# Shaping a minibinder against a nucleotidyltransferase domain

An arginine stands out on one helix of the target, a nucleotidyltransferase domain protein from Eubacteriales, offering both a positive charge and a long stem to pack against. Around it lies a site built from helices, strands and loops, which an 88-residue minibinder faces with its first and third helices.

Target sequence: MKMHSQEQIQTITKEIVDEVIQLLQENVYKIVLYGSYARGDFTKESDIDVLILLNCDKEQVMKYRKQISRLSSRIGLKNDVEVSLLLRDRETFEKQGDTLPFYKNVKKEGVALYE

Starting binder: DDEKYKKIAKRLKKRVLRLIELFEKLLSKFSDEEQKEVYKELDEIELKLFKFYDVLARGPKITEKEYDDFVFAKQDFKELENYIESFR

Predicted complex (target, then binder):
Amino acid sequence: MKMHSQEQIQTITKEIVDEVIQLLQENVYKIVLYGSYARGDFTKESDIDVLILLNCDKEQVMKYRKQISRLSSRIGLKNDVEVSLLLRDRETFEKQGDTLPFYKNVKKEGVALYE
Amino acid sequence: DDEKYKKIAKRLKKRVLRLIELFEKLLSKFSDEEQKEVYKELDEIELKLFKFYDVLARGPKITEKEYDDFVFAKQDFKELENYIESFR
Repeated sequence: MKMHSQEQIQTITKEIVDEVIQLLQENVYKIVLYGSYARGDFTKESDIDVLILLNCDKEQVMKYRKQISRLSSRIGLKNDVEVSLLLRDRETFEKQGDTLPFYKNVKKEGVALYE
Repeated sequence: DDEKYKKIAKRLKKRVLRLIELFEKLLSKFSDEEQKEVYKELDEIELKLFKFYDVLARGPKITEKEYDDFVFAKQDFKELENYIESFR
């Protein structure tokens, strides 16, 4: 994989946001960039890591998993970068955000792409 | 395009091996029950990746189901990777 410029990353993340909103519409509560791209220490091997928080419950979140997984692969292949799109319900993120290390890291270092 | 998928699958195999190495350095941070569940998930992910690699070696076009199975394995891997790395 080649190293993308900051302008290319901004274009890719905008594409991610636009496609996620088009797919999930009013269910989207927040979209957060996390991981090395949010911290700024990414390499050419790094994933673009995105957390999508939905207003719906855990059962409904699972119904979107296939569509989101296909979307992440399509955008990643198009742009020659690994894209990771994680879905979570808002309630789980808020309830577990101060106890689970993953959610604590996202709250600490995450960059809002949509809110 | 088979060649792009082969490259992705090869890279993911290396990432699985690195994740196993990391997990084994962090074992003390996991209960025995958590360790068993992580190893089970790693085994399941590895199996799905081997199946996908076999599909690519088979030669004809990838079916929609074979593609979906690979895409879900990548997602399962990423979720497990995030979980383990958060204990670093």

All structures and effects on binding described here are computed predictions, not measurements. Each variant is compared with the parent sequence, meaning the best design so far, and every replacement is in the binder.

## 1. Positions 8 and 79

Problem: Ile8 in helix 1 grazes target Leu77 and Glu82. Glu79 in helix 3 forms salt bridges with target Arg65 and Arg88 and rests on Leu86. What follows from p.Ile8Asn with p.Glu79Gln?

Solution: Predicted binding is reduced, and the variant cannot be placed reliably. Losing a charge or a hydrophobic side chain could each be responsible.

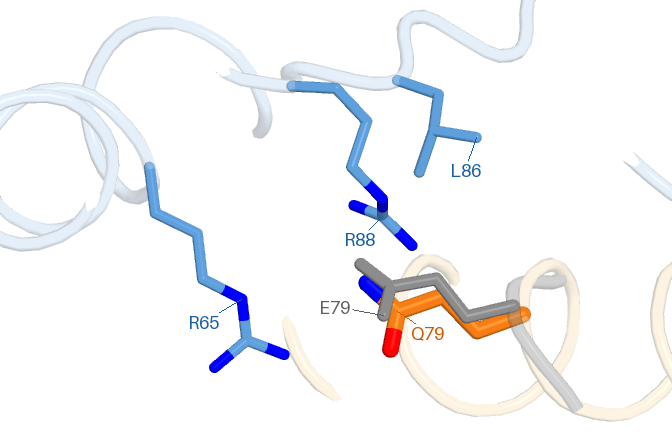
The site of p.Glu79Gln with target Arg65, Leu86 and Arg88, showing the old side chain in gray, the new in orange and target residues in blue. The close-ups each come from a single predicted structure, whose polar contacts are dashed; the discussion ignores those that don't recur across predictions.

## 2. Positions 41 and 71

Problem: Glu41 in helix 2 has no consistent target contact, while Val71 in helix 3 lies against target Ser69 and Ser73. How does p.Glu41Ser with p.Val71Leu fare?

Solution: The modelled interface improves, and this variant becomes the parent sequence. Ser41 makes no regular contact either, but Leu71 additionally reaches target Arg70. Binder Phe72 leaves target Ser69, and binder Glu79 loses its bridge to Arg65. Leucine's longer reach is a plausible cause of the gain, though neither replacement is tried alone.

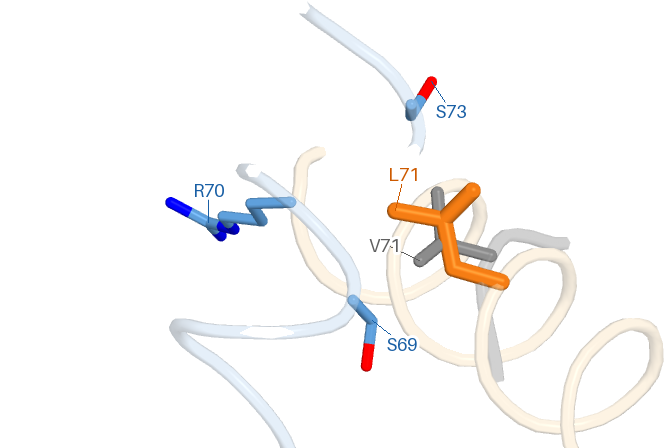
The replacement p.Val71Leu beside target Ser69, Arg70 and Ser73.

## 3. Position 74

Problem: Lys74 in helix 3 forms a salt bridge with target Glu82. What does p.Lys74Asn do?

Solution: The predicted loss is large, with no dependable binding arrangement. Short, neutral asparagine presumably cannot replace lysine's charged tip.

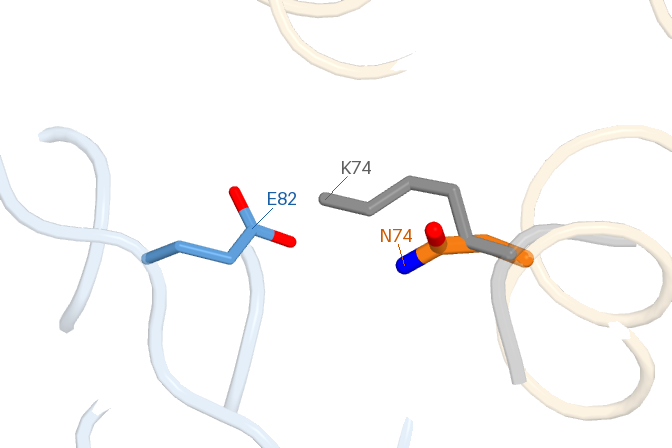
The replacement p.Lys74Asn with target Glu82.

## 4. Positions 79 and 82

Problem: Glu79 now contacts target Leu86 and Arg88. Asn82, further along helix 3, hydrogen-bonds to target Tyr34 and packs against Phe102. What happens with p.Glu79Gln and p.Asn82Met?

Solution: The pair is expected to hurt. Gln79 only brushes its neighbors, Met82 meets both aromatic rings without the hydrogen bond, and binder Ser86 loses target Phe102. The missing bridge to Arg88 may matter, but the two effects cannot be separated.

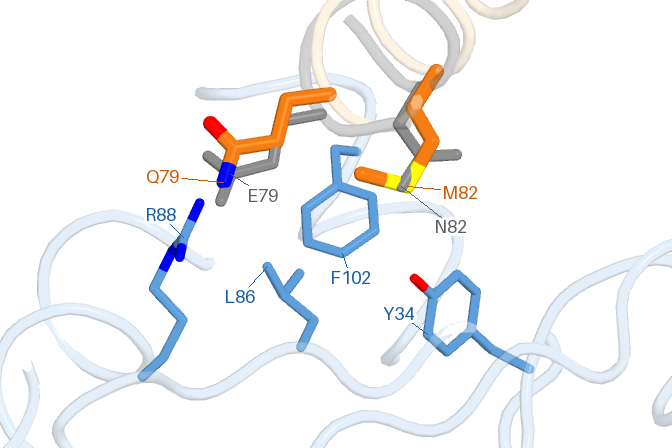
The replacements p.Asn82Met and p.Glu79Gln among target Tyr34, Leu86, Arg88 and Phe102.

## 5. Position 82

Problem: What if p.Asn82Ile alone replaces the amide that contacts target Tyr34 and Phe102?

Solution: Predicted binding is essentially unchanged, so the parent sequence stays. Ile82 gives up the hydrogen bond and packs against target Leu86 and Phe102. Binder Ile8 gains target Leu77, while binder Glu79, Ser86 and Phe87 lose packing contacts. Gains and losses may cancel.

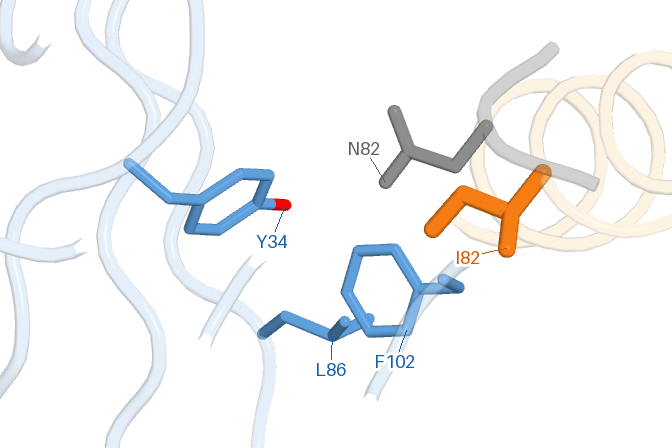
The replacement p.Asn82Ile with target Tyr34, Leu86 and Phe102.

## 6. Position 72

Problem: Phe72 in helix 3 lies against target Arg65 and Lys66. How does the interface respond to p.Phe72Arg?

Solution: It deteriorates sharply in the model, leaving no trustworthy placement. A ring can cover the hydrocarbon stems of these basic residues, whereas arginine probably brings repulsion.

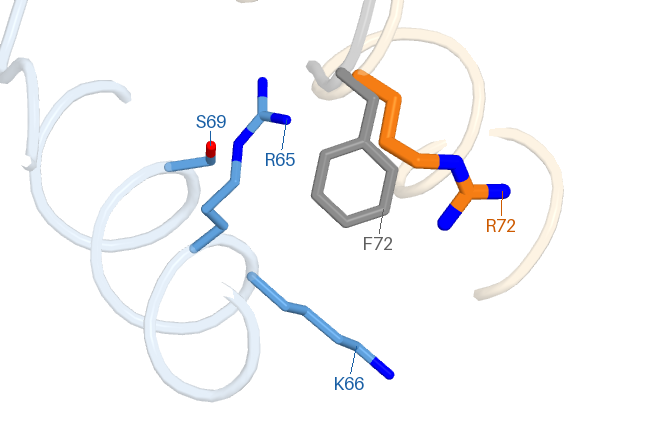
The replacement p.Phe72Arg near target Arg65, Lys66 and Ser69.

## 7. Position 68

Problem: Asp68 in helix 3 forms salt bridges with target Lys66 and Arg70. What comes of lengthening it with p.Asp68Glu?

Solution: This is predicted to weaken binding. Glu68 keeps Lys66 but loses Arg70, suggesting that the shorter acid positions its charge better.

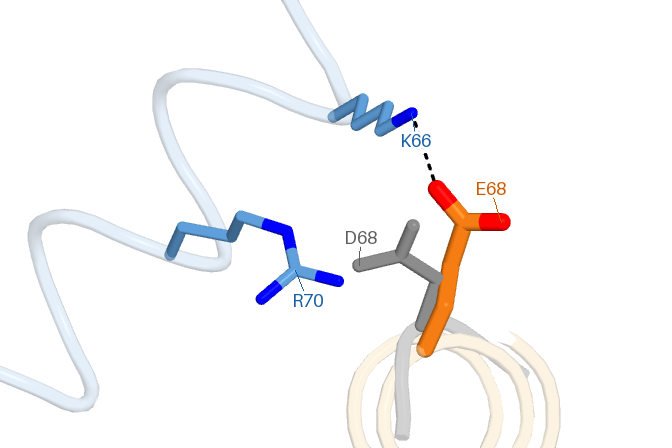
The replacement p.Asp68Glu with target Lys66 and Arg70.

## 8. Positions 8 and 74

Problem: Ile8 lightly touches target Leu77 and Glu82, and Lys74 pairs with that glutamate. What is the effect of p.Ile8Thr with p.Lys74Arg?

Solution: The result is a predicted loss. Arg74 retains the salt bridge and adds a hydrogen bond to target Ser72, but Thr8 misses Leu77, and binder Phe87 leaves target Pro101. The contacts do not reveal which replacement is responsible.

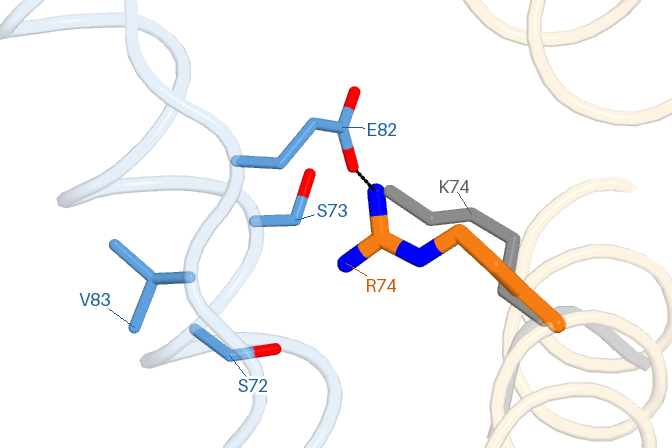
The replacement p.Lys74Arg among target Ser72, Ser73, Glu82 and Val83.

## 9. Position 4

Problem: Lys4 in helix 1 rests on target Leu77. Does p.Lys4Gln make a difference?

Solution: Predicted binding stays about level, and the replacement is not kept. Gln4 packs against the same leucine, as binder Ile8 now does too. The contact seems to rely on the side chain's stem more than its charge.

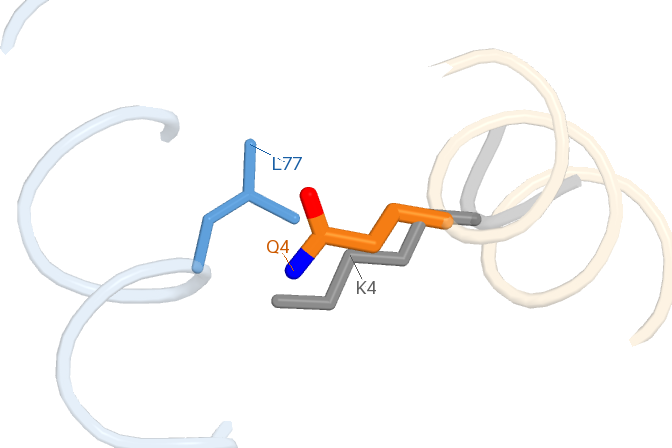
The replacement p.Lys4Gln beside target Leu77.

## 10. Positions 4 and 72

Problem: With Lys4 on target Leu77 and Phe72 on target Arg65 and Lys66, what do p.Lys4Gln and p.Phe72Ala do together?

Solution: Predicted binding is reduced. Gln4 keeps its contact, but Ala72 scarcely reaches Arg65. Binder Lys7 gains a bridge to target Asp80 and binder Ile8 gains Leu77, while binder Phe87 loses Pro101. Since p.Lys4Gln alone is neutral, the missing ring is the likely cause.

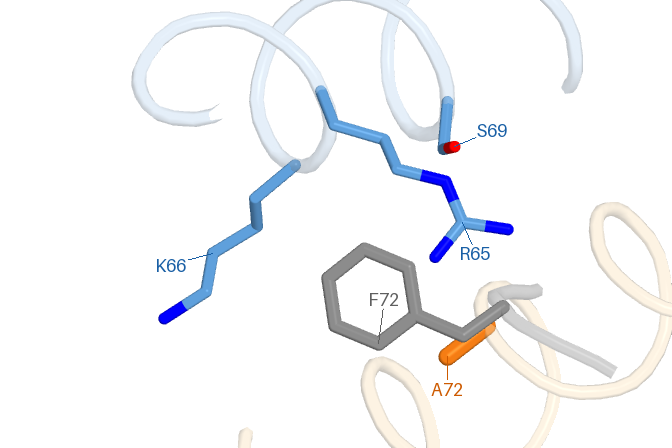
The replacement p.Phe72Ala near target Arg65, Lys66 and Ser69.

## 11. Position 79

Problem: Glu79 packs against target Leu86 and pairs with Arg88. Where does p.Glu79Val lead?

Solution: The modelled interface deteriorates. Val79 only skims both residues, probably because it lacks glutamate's reach and charge. This fits the losses in both variants carrying glutamine here.

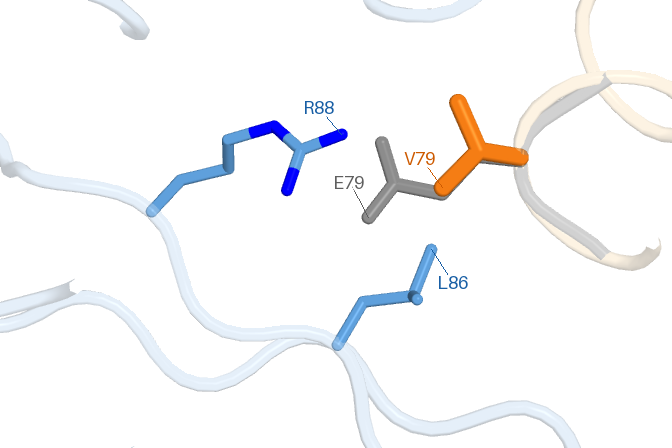
The replacement p.Glu79Val with target Leu86 and Arg88.

## 12. Position 86

Problem: Ser86, near the end of helix 3, sits against target Pro101 and Phe102. What does removing its hydroxyl with p.Ser86Ala do?

Solution: Predicted binding is improved, and the replacement is carried forward. Ala86 keeps the same neighbors, and binder Arg11 gains a salt bridge with target Asp47. Alanine likely suits this nonpolar patch better, and it also favors helix formation.

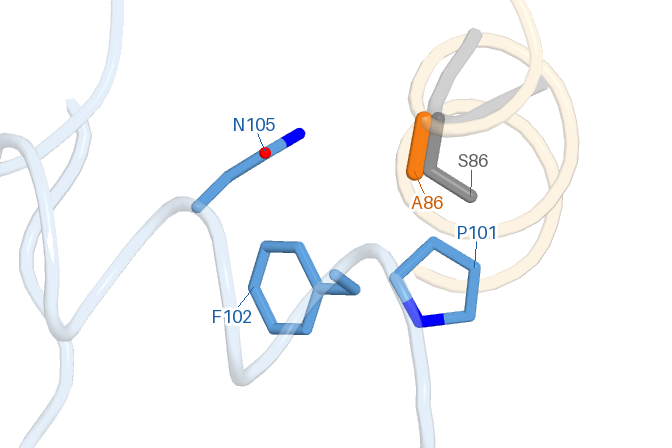
The replacement p.Ser86Ala beside target Pro101, Phe102 and Asn105.

## 13. Position 75

Problem: Gln75, midway along the contact face of helix 3, leans on target Arg65. How does p.Gln75Tyr compare?

Solution: It is predicted to strengthen binding and joins the parent sequence. Tyr75 packs against target Arg65 and Leu86 and hydrogen-bonds to the backbone of Leu87. Binder Lys78 also gains contact with target Leu86. The ring appears to fill space between helix and strand, with its hydroxyl securing the far end.

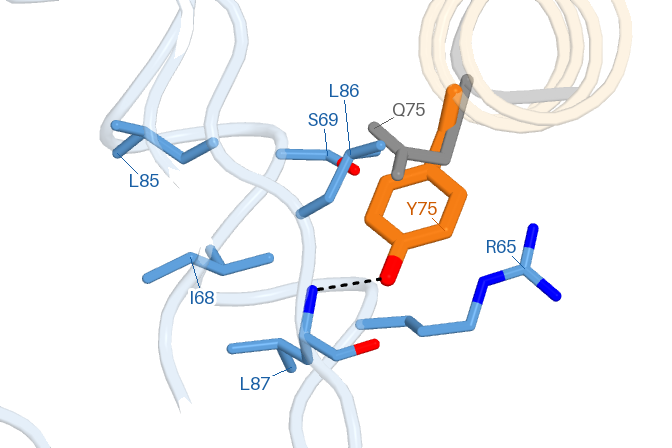
The replacement p.Gln75Tyr among target Arg65, Ile68, Ser69, Leu85, Leu86 and Leu87.

## 14. Position 11

Problem: Arg11 in helix 1 forms salt bridges with target Asp47 and Glu82 and hydrogen-bonds to the backbone of Glu45. What results from p.Arg11Leu?

Solution: Predicted binding is greatly reduced, and the model finds no convincing complex. Leucine offers neither charge nor side-chain hydrogen bonds, which these acidic loops apparently need.

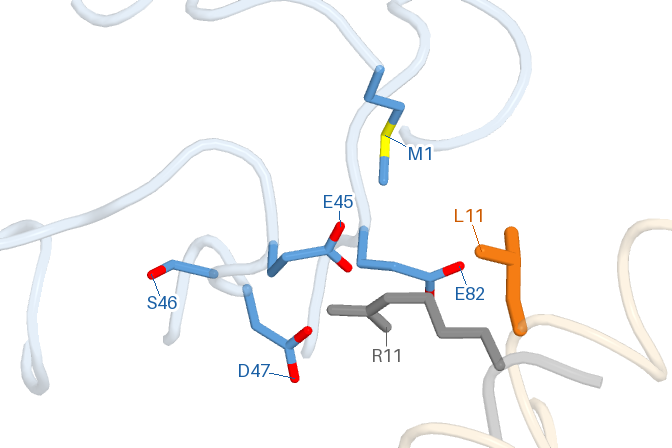
The p.Arg11Leu variant laid onto the parent's pose, with target Met1, Glu45, Ser46, Asp47 and Glu82.

## 15. Position 64

Problem: Glu64, early in helix 3, packs against target Arg70 and forms a salt bridge with it. What about shortening it with p.Glu64Asp?

Solution: There is little predicted change, and the parent sequence is retained. Asp64 is left in marginal contact with Arg70, and binder Ile8 loses target Leu77. This bridge may be dispensable, perhaps because binder Asp68 also serves that arginine.

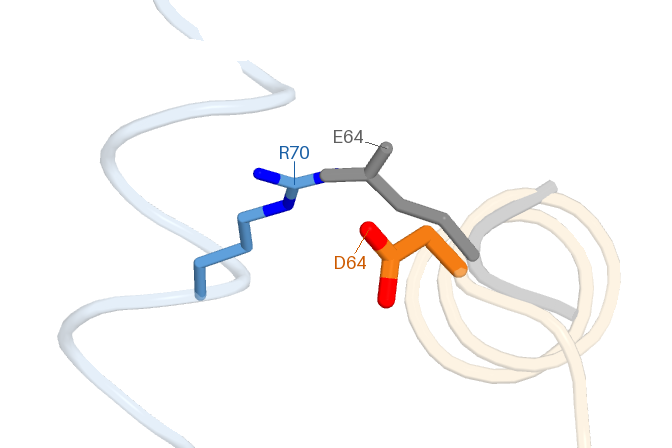
The replacement p.Glu64Asp with target Arg70.

## 16. Position 14

Problem: Lys14 in helix 1 has no lasting contact with the target. What does p.Lys14Arg change?

Solution: Predicted binding is much the same, so Lys14 stays. Arg14 reaches target Glu45, but a salt bridge at the edge of the site may gain little over contact with water.

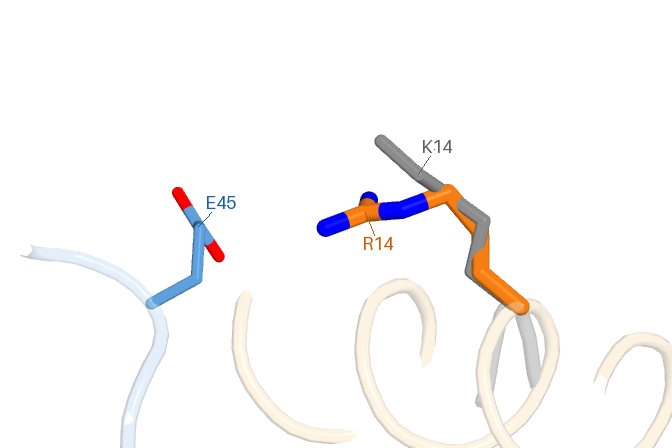
The replacement p.Lys14Arg with target Glu45.

## The resulting design

The best design is variant 13, carrying p.Glu41Ser, p.Val71Leu, p.Gln75Tyr and p.Ser86Ala. Its interface is modelled with confidence, and its predicted binding is far better than the starting binder's.

Final binder: DDEKYKKIAKRLKKRVLRLIELFEKLLSKFSDEEQKEVYKSLDEIELKLFKFYDVLARGPKITEKEYDDFLFAKYDFKELENYIEAFR

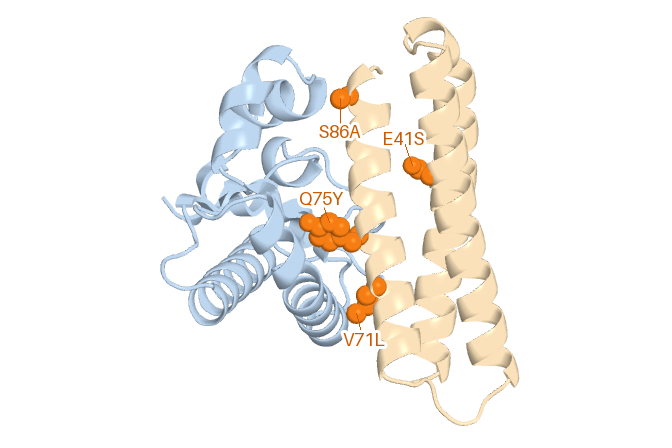
The whole final complex, with the target in pale blue, the binder in pale orange and side chains that differ from the start as orange spheres.

## What this target wants

The predictions favor complementary charges around a well-packed helix 3. Binder Arg11 and Lys74 supply long, positive side chains for the target's acidic loops, both reaching Glu82. Binder Asp68 offers a short acid to target Arg70, and binder Glu79 a longer one to target Arg88.

For packing, the predictions favor aromatic rings at binder positions 72 and 75 around target Arg65, with Tyr75 also reaching the strand backbone. Small, nonpolar Ala86 suits target Pro101 and Phe102. Leucine is favored at binder position 71, although its evidence comes from a paired replacement.

Binder positions 4, 14, 64 and 82 tolerate the single replacements tried, without predicted benefit. The changes to avoid, by these predictions, are removing the charge at 11, 74 or 79, lengthening the acid at 68, and trading the ring at 72 for a positive or tiny side chain.